# A nanobody against a PAS domain-containing protein

The target is a PAS domain-containing protein from Oceanibaculum.

Target sequence: MSNNPDIIHPRARVFGAYWMSLPKRDFLPDRDQIDLLQLKEILPSFVILQYESPSMVRFRLAGTDEVRRYGFEITGRNYLDFVPEERRAQAVQTFQTMLNHPCGTRNLIETVTSSGRIVLNEAIGYPVRGSDGRADQMIFQSNDIEGRLKPHQRKDVVVEHRRLRERRFIDIGAGVPSLAA

Starting nanobody, numbered sequentially along its chain: QVQLVESGGGLVQPGGSLRLSCVASGFTFYSSVVFVMGWFRQAPGKEREGLSRILIGGSGITSYSDSVKGRFTISRDNAKNTVYLQMNSLKPEDTAVYYCARSGGLGGGYDDMAYWGQGTQVTVSS

The two are predicted to dock like this:
Amino acid sequence: MSNNPDIIHPRARVFGAYWMSLPKRDFLPDRDQIDLLQLKEILPSFVILQYESPSMVRFRLAGTDEVRRYGFEITGRNYLDFVPEERRAQAVQTFQTMLNHPCGTRNLIETVTSSGRIVLNEAIGYPVRGSDGRADQMIFQSNDIEGRLKPHQRKDVVVEHRRLRERRFIDIGAGVPSLAA
Amino acid sequence: QVQLVESGGGLVQPGGSLRLSCVASGFTFYSSVVFVMGWFRQAPGKEREGLSRILIGGSGITSYSDSVKGRFTISRDNAKNTVYLQMNSLKPEDTAVYYCARSGGLGGGYDDMAYWGQGTQVTVSS
Repeated sequence: MSNNPDIIHPRARVFGAYWMSLPKRDFLPDRDQIDLLQLKEILPSFVILQYESPSMVRFRLAGTDEVRRYGFEITGRNYLDFVPEERRAQAVQTFQTMLNHPCGTRNLIETVTSSGRIVLNEAIGYPVRGSDGRADQMIFQSNDIEGRLKPHQRKDVVVEHRRLRERRFIDIGAGVPSLAA
Repeated sequence: QVQLVESGGGLVQPGGSLRLSCVASGFTFYSSVVFVMGWFRQAPGKEREGLSRILIGGSGITSYSDSVKGRFTISRDNAKNTVYLQMNSLKPEDTAVYYCARSGGLGGGYDDMAYWGQGTQVTVSS
């Protein structure tokens, strides 16, 4: 019986249900089984990462909303380049947990802007098996669920701080690790 | 309040060099928030063109448009809250007003910059 978190955004629920519906081998679907055309309406908010080493987590695919959010051409680049140094070890550990346990993750990320606005983002991630058979890829889908700014409203507004409000692991059949570090 | 002030523009001969500076205030480059700063230019009657960007925070990676790659170099000095654009091998086509800009957070491409400087004129002519 699963104690999985309630997924808030409808697009994240669509992605999660789709991932859960795929045939699995050792808890994971093969990347080849993912039909992005069935997910075309949410594709702009997708990111696919490949874990290559503790120092290299490569963007394999990034939707247009995610490219805009990062502000760089990110496909092929190292995700860790975009993580503050003090948080890189924890990010790597989280990816290792997703791939090795294995499990999904659901994150609530709070952002406070210069106008005093609070934006809450929900990011959901699931592991997948790469085409070479290794459990080394992850798909993330994210949405602003409170305080969302339309593109034209982001002018003259900067992020002043960002924090992880909550991280929950998603049981995909192998249980979940302890929430305490 | 966020403020960006460009300097270092002027008149230069073709083949010459200039170094632009962008001094930032209202935020620090030591923030745990990763964001982008970049250089743009606009010639009379033309659309604004993105030239280069640098990631503040994170690893400090950079990128360049094809029109300036190999000739222009973006860099930063975190202690001075300053971003630079070293412009070499200048051509008359580089004549424009040059702007420094900052993204709102991780959510900005070249077109989604949240704050802009007032610009500095660069004129390349003999």

All structures and outcomes here are computed predictions, not measurements.

## The CDR loops along the target's aromatic residues

Problem: Binder Val36 rests against target Gly71 and Phe72, while binder Ser59 hydrogen-bonds to target Asp81. What does V36L/S59Y do?

Solution: Predicted binding is greatly reduced, and the start remains the running best. The mutant cannot be placed reliably. Either larger side chain might crowd the interface.

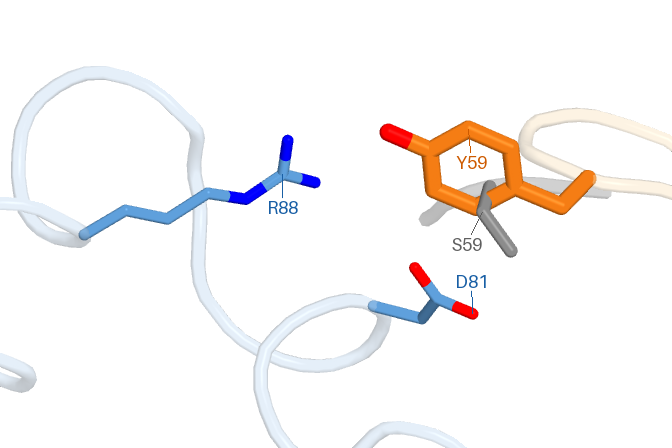
S59Y beside target Asp81 and Arg88, with the old side chain gray, the new one orange and target residues blue. The close-ups each come from a single predicted structure, whose polar contacts are dashed; only those that persist from model to model count as bonds in the text.

Problem: Binder Ser59 holds target Asp81, while binder Gly107 and Gly108 only graze the target around Arg69. How does S59N/G107D/G108Y fare?

Solution: Predicted binding is improved, making this the running best. Asn59 keeps serine's bonds, Asp107 forms a salt bridge with target Arg154, and Tyr108 lies against target Tyr70 while bonding backbone to backbone with Arg69. The former glycine sites probably supply the gain, though no substitution is isolated.

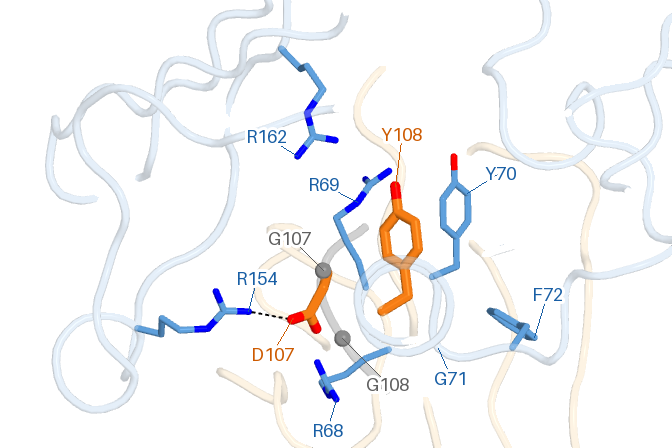
G108Y and G107D near target Arg69, Tyr70 and Arg154.

Problem: Binder Val33 contacts target Val159, Glu160 and His161, binder Arg53 bonds to target Gly71's backbone, and binder Gly57 brushes target Pro84. What follows from V33A/R53I/G57D?

Solution: Predicted binding is sharply reduced, with no dependable model of the complex. Alanine offers less packing surface and isoleucine cannot make arginine's hydrogen bond, so both may contribute.

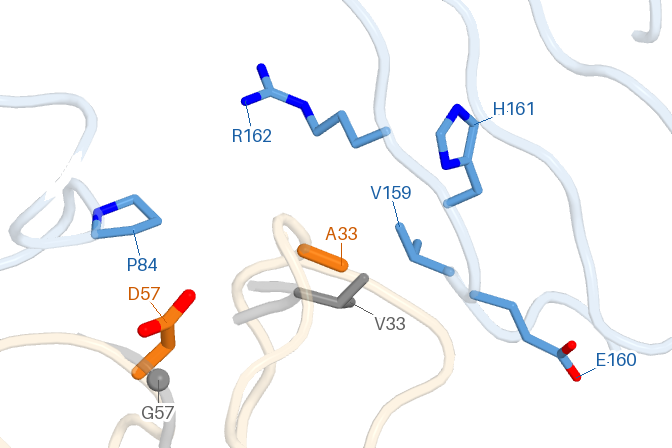
V33A and G57D with target Pro84, Val159 and His161.

## CDR3 and CDR1 along the target's loops

Problem: Binder Arg102 leans on target Val158, and binder Gly104 shares a backbone hydrogen bond with target Val159. What happens with R102P/G104A?

Solution: Predicted binding is essentially unchanged, and the running best stays. The nanobody shifts, and neither new residue keeps a steady contact. Binder Phe27 now meets target Val158 and binder Asn59 bonds to target Arg88, which may compensate.

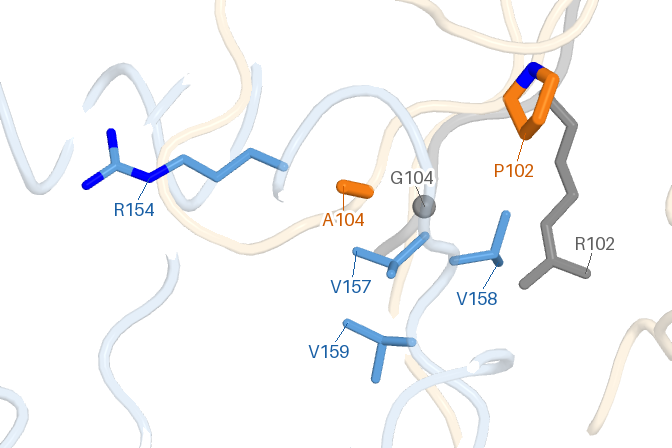
G104A and R102P beside target Val158 and Val159.

Problem: Binder Thr62 skims target Phe72 and Arg77, binder Gly104 bonds to target Val159, and binder Ala114 touches target Asp156. What is the effect of T62M/G104M/A114R?

Solution: The mutant's predicted binding is much reduced. Met62 stays peripheral, Met104 adds packing on target Leu149, Arg154 and Val157, and Arg114 engages target Arg154 and Lys155. Meanwhile, binder Leu106 leaves target Arg154 and Val159, and binder Gly105 loses its bond to target Arg162. This CDR3 rearrangement may outweigh the added contacts.

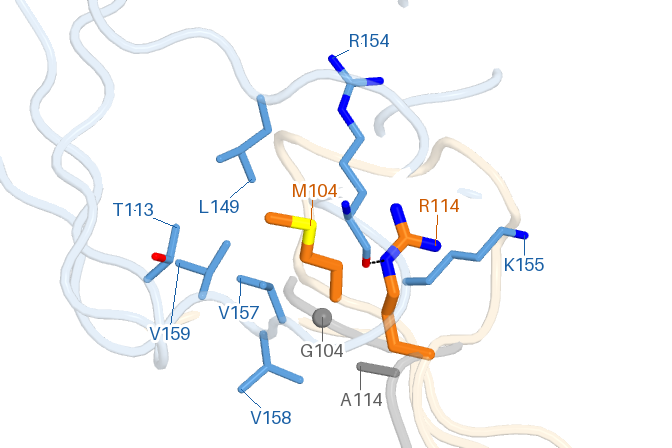
G104M and A114R with target Leu149, Arg154, Lys155 and Val157.

Problem: Binder Val33 and Arg102 cover the target from Val158 to His161, and binder Asp112 forms a salt bridge with target Arg154. How does V33Y/R102E/D112Y compare?

Solution: Predicted binding is heavily reduced, and no trustworthy placement emerges. Tyr112 cannot keep the salt bridge and Tyr33 may be too bulky, but these effects cannot be separated from the charge reversal at 102.

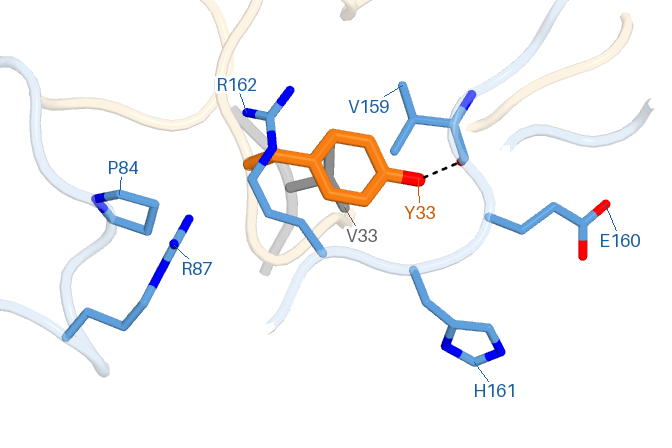
V33Y near target Val159, Glu160 and His161.

Problem: Binder Val34 touches target Pro84, binder Asn59 bonds to target Asp81, and binder Tyr108 engages target Arg69 and Tyr70. What does V34I/N59H/Y108H change?

Solution: With predicted binding about unchanged, the mutant is not carried forward. Ile34 also reaches target Phe82, His59 adds a bond to target Arg88, and His108 keeps tyrosine's partners. Losing the contacts of binder Arg102 and Asp112 may offset these gains.

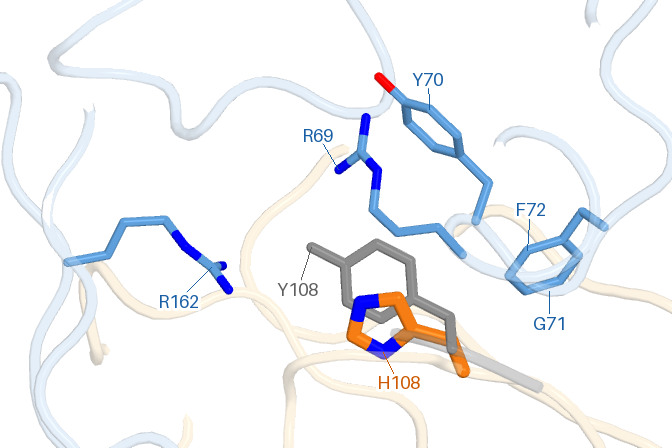
Y108H beside target Arg69 and Tyr70.

Problem: Binder Val34 sits on target Pro84, and binder Gly104 pairs with target Val159's backbone. What comes of V34Y/G104A?

Solution: Predicted binding is reduced. Tyr34 spreads across target Phe82, Val83 and Pro84, and Ala104 keeps the backbone bond. However, binder Gly105 and Leu106 lose the same contacts as in the Met104 mutant, again suggesting a less favorable CDR3 arrangement.

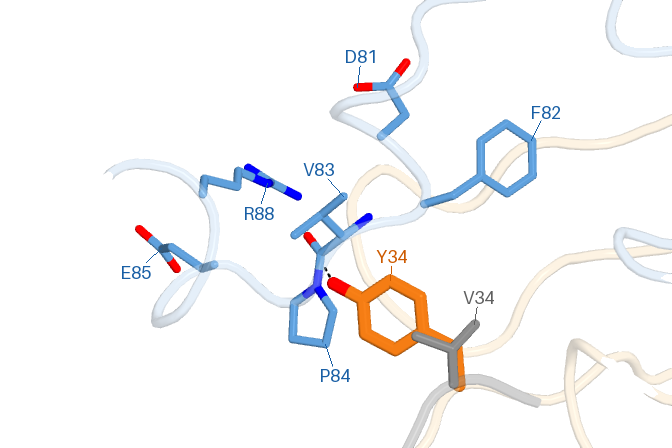
V34Y with target Phe82, Val83 and Pro84.

Problem: Binder Val33 lies along target Val159 to His161, and binder Gly57 just reaches target Pro84. How does V33Y/G57H do?

Solution: Predicted binding is strongly reduced, and the nanobody's position is uncertain. Tyr33 has now appeared in two such mutants, hinting that its ring fits poorly, although replacing Gly57 could also distort CDR2.

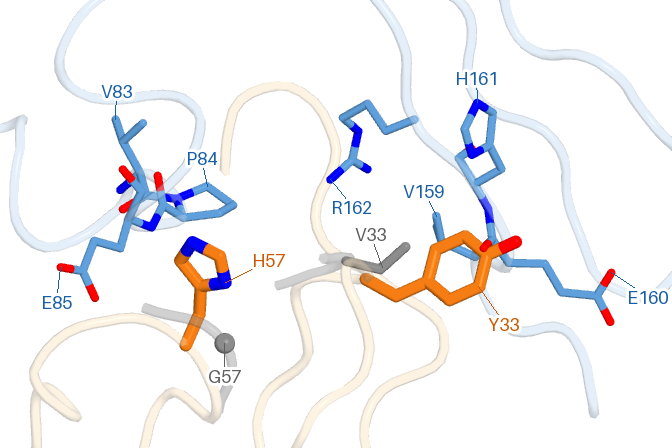
V33Y and G57H, overlaid on the earlier design's pose, near target Pro84, Val159 and His161.

Problem: Binder Ser32 lightly touches target Pro84, Glu86 and Arg87, while binder Tyr108 meets target Arg69 and Tyr70. What about S32D/Y108L?

Solution: This mutant has improved predicted binding and becomes the running best. Asp32 bonds through its backbone to target Arg87, whose positive charge may also suit aspartate. Leu108 retains tyrosine's contacts, so a ring seems unnecessary there. The gain comes despite contacts lost by binder Leu55, Arg102 and Asp112, and cannot be assigned to either substitution.

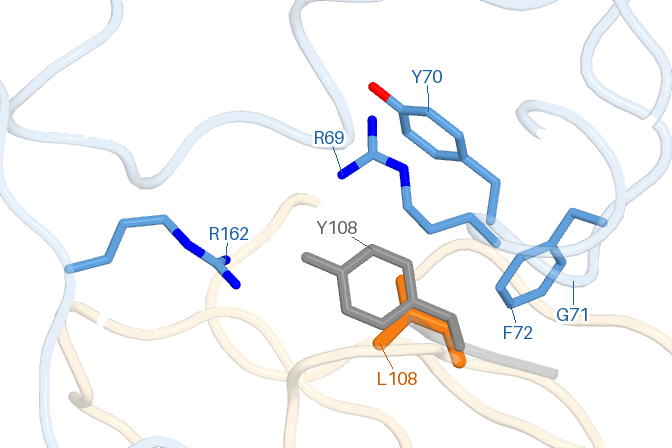
Y108L next to target Arg69 and Tyr70.

Problem: Binder Val33 now contacts target Val159 and His161, and binder Gly57 skirts target Val83 to Glu85. What does V33G/G57V do?

Solution: Predicted binding is greatly reduced, leaving no reliable structure to inspect. Glycine removes the packing side chain at 33, and valine may restrict the backbone at 57.

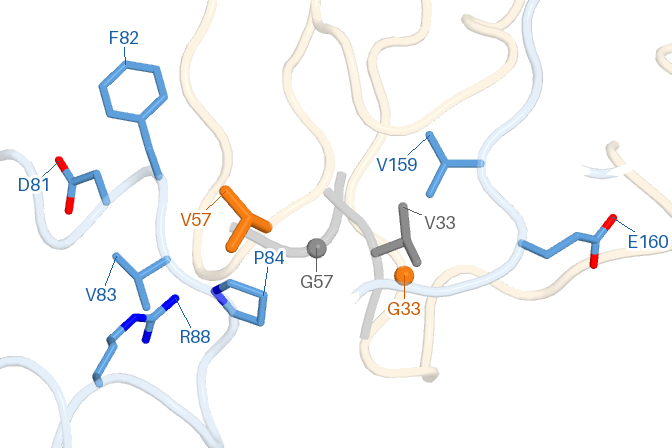
G57V and V33G, overlaid on the earlier design's pose, with target Val83, Pro84 and Val159.

## The middle of CDR3

Problem: Binder Asn59 bonds to target Asp81, binder Gly104 bonds to target Val159, and binder Asp107 touches target Arg69 and pairs with Arg154. How does N59S/G104F/D107Y fare?

Solution: Predicted binding is improved, and all three substitutions enter the running best. Ser59 keeps asparagine's bonds. Phe104 preserves the backbone bond and nestles among target Thr113, Leu149, Arg154 and Val157 to Val159. Tyr107 gives up the salt bridge but lies against both target arginines. Covering the largely hydrophobic patch with Phe104 plausibly helps. Yet Met104 reached part of it in a much poorer mutant, so shape or accompanying substitutions probably matter too.

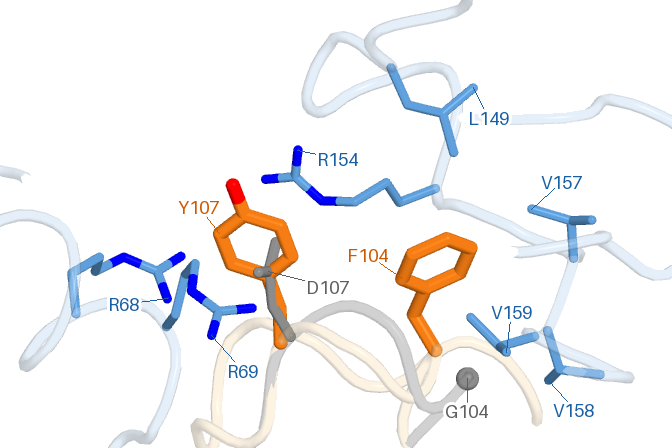
G104F and D107Y among target Arg69, Leu149, Arg154 and Val157 to Val159.

Problem: Binder Val33 covers target Val159 to His161, and binder Ile61 contacts target Phe72, Arg77, Asp81 and Phe82. Binder Leu106 sits against target Thr111, Val159 and Arg162, its backbone bonding to Arg69. What results from V33T/I61V/L106R?

Solution: Predicted binding is reduced by a wide margin. Thr33 trades target Glu160 and His161 for Arg162, and Val61 loses target Arg77. Arg106 forms a salt bridge with target Asp144 but abandons leucine's packing and approaches the like charge of target Arg69. Lost packing and repulsion probably outweigh the bridge.

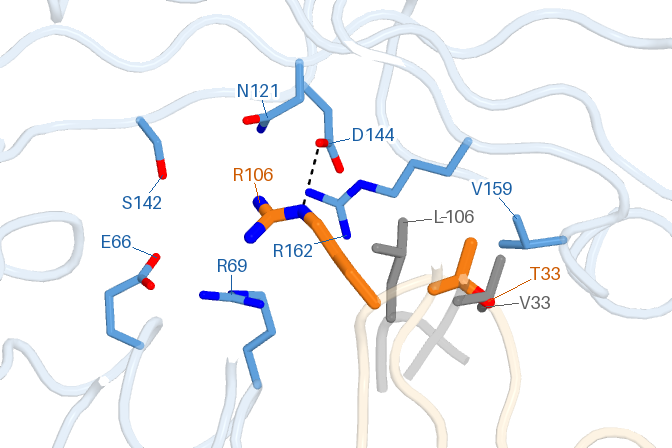
L106R and V33T with target Arg69, Asp144, Val159 and Arg162.

Problem: Binder Ser31 grazes target Glu86, binder Leu55 rests on target Phe82, and binder Leu106 meets target Thr111, Val159 and Arg162. What does S31M/L55M/L106H bring?

Solution: It brings much reduced predicted binding. Met31 remains marginal and Met55 keeps target Phe82. His106 bonds to target Arg162 but loses Thr111, Val159 and the bond to Arg69, making it the likeliest cause.

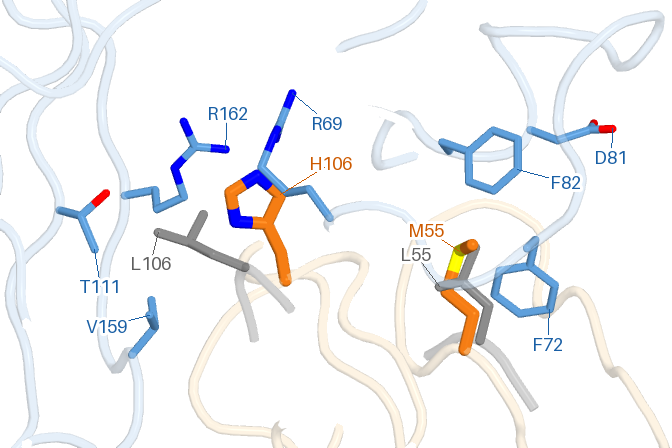
L106H and L55M near target Phe82, Thr111, Val159 and Arg162.

Problem: Binder Val33 and Leu106 both touch target Val159, while binder Leu108 engages target Arg69 and Tyr70. What happens with V33A/L106K/L108V?

Solution: Predicted binding is severely reduced, and the complex cannot be modelled with confidence. Smaller side chains may weaken packing, and lysine could be repelled by target Arg69 and Arg162.

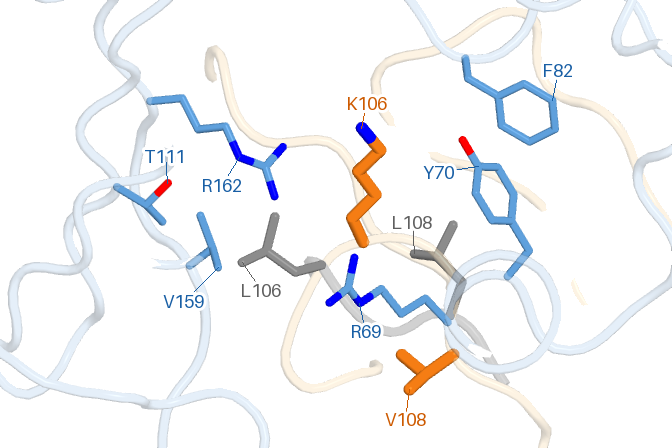
L106K and L108V beside target Arg69, Tyr70 and Arg162.

## The whole interface

The overall best carries S32D/G104F/G107Y/G108L relative to the start, with serine again at 59. Its predicted binding is greatly improved over the start, and its interface is modelled with confidence.

Final sequence: QVQLVESGGGLVQPGGSLRLSCVASGFTFYSDVVFVMGWFRQAPGKEREGLSRILIGGSGITSYSDSVKGRFTISRDNAKNTVYLQMNSLKPEDTAVYYCARSFGLYLGYDDMAYWGQGTQVTVSS

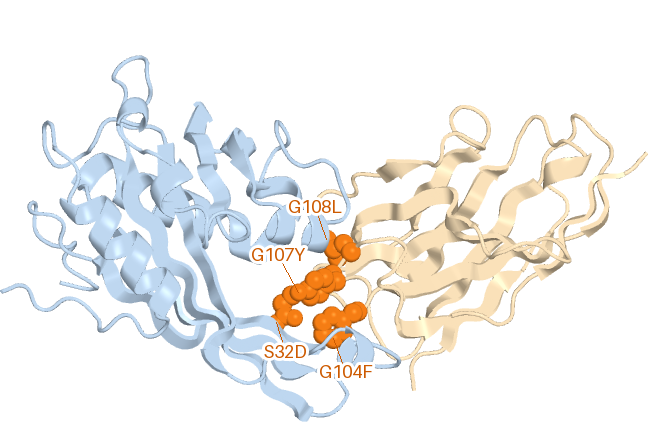
The final complex, with the target pale blue, the binder pale orange and side chains that differ from the start as orange spheres.

The predictions favor a CDR3 that combines nonpolar packing with backbone hydrogen bonds. Binder Phe104 covers the target patch around Leu149 and Val157, and binder Leu106 fits against target Thr111 and Val159. Binder Tyr107 lies along target arginines, while leucine or a ring at 108 meets target Tyr70.

Elsewhere, they favor retaining binder Val33 against target Val159 to His161, and compact hydrophobic side chains at binder 34, 36, 55 and 61 over target Phe72, Phe82 and Pro84. Binder Asp32, Arg53 and Ser59 supply hydrogen bonds to target Arg87, Gly71 and Asp81, respectively, with asparagine or histidine also serving at 59.

The predictions argue against basic or polar side chains at binder 106 and against replacing binder Val33 or Gly57. These lessons come from combined substitutions, and the case for Gly57 is weakest because it only ever changes alongside Val33.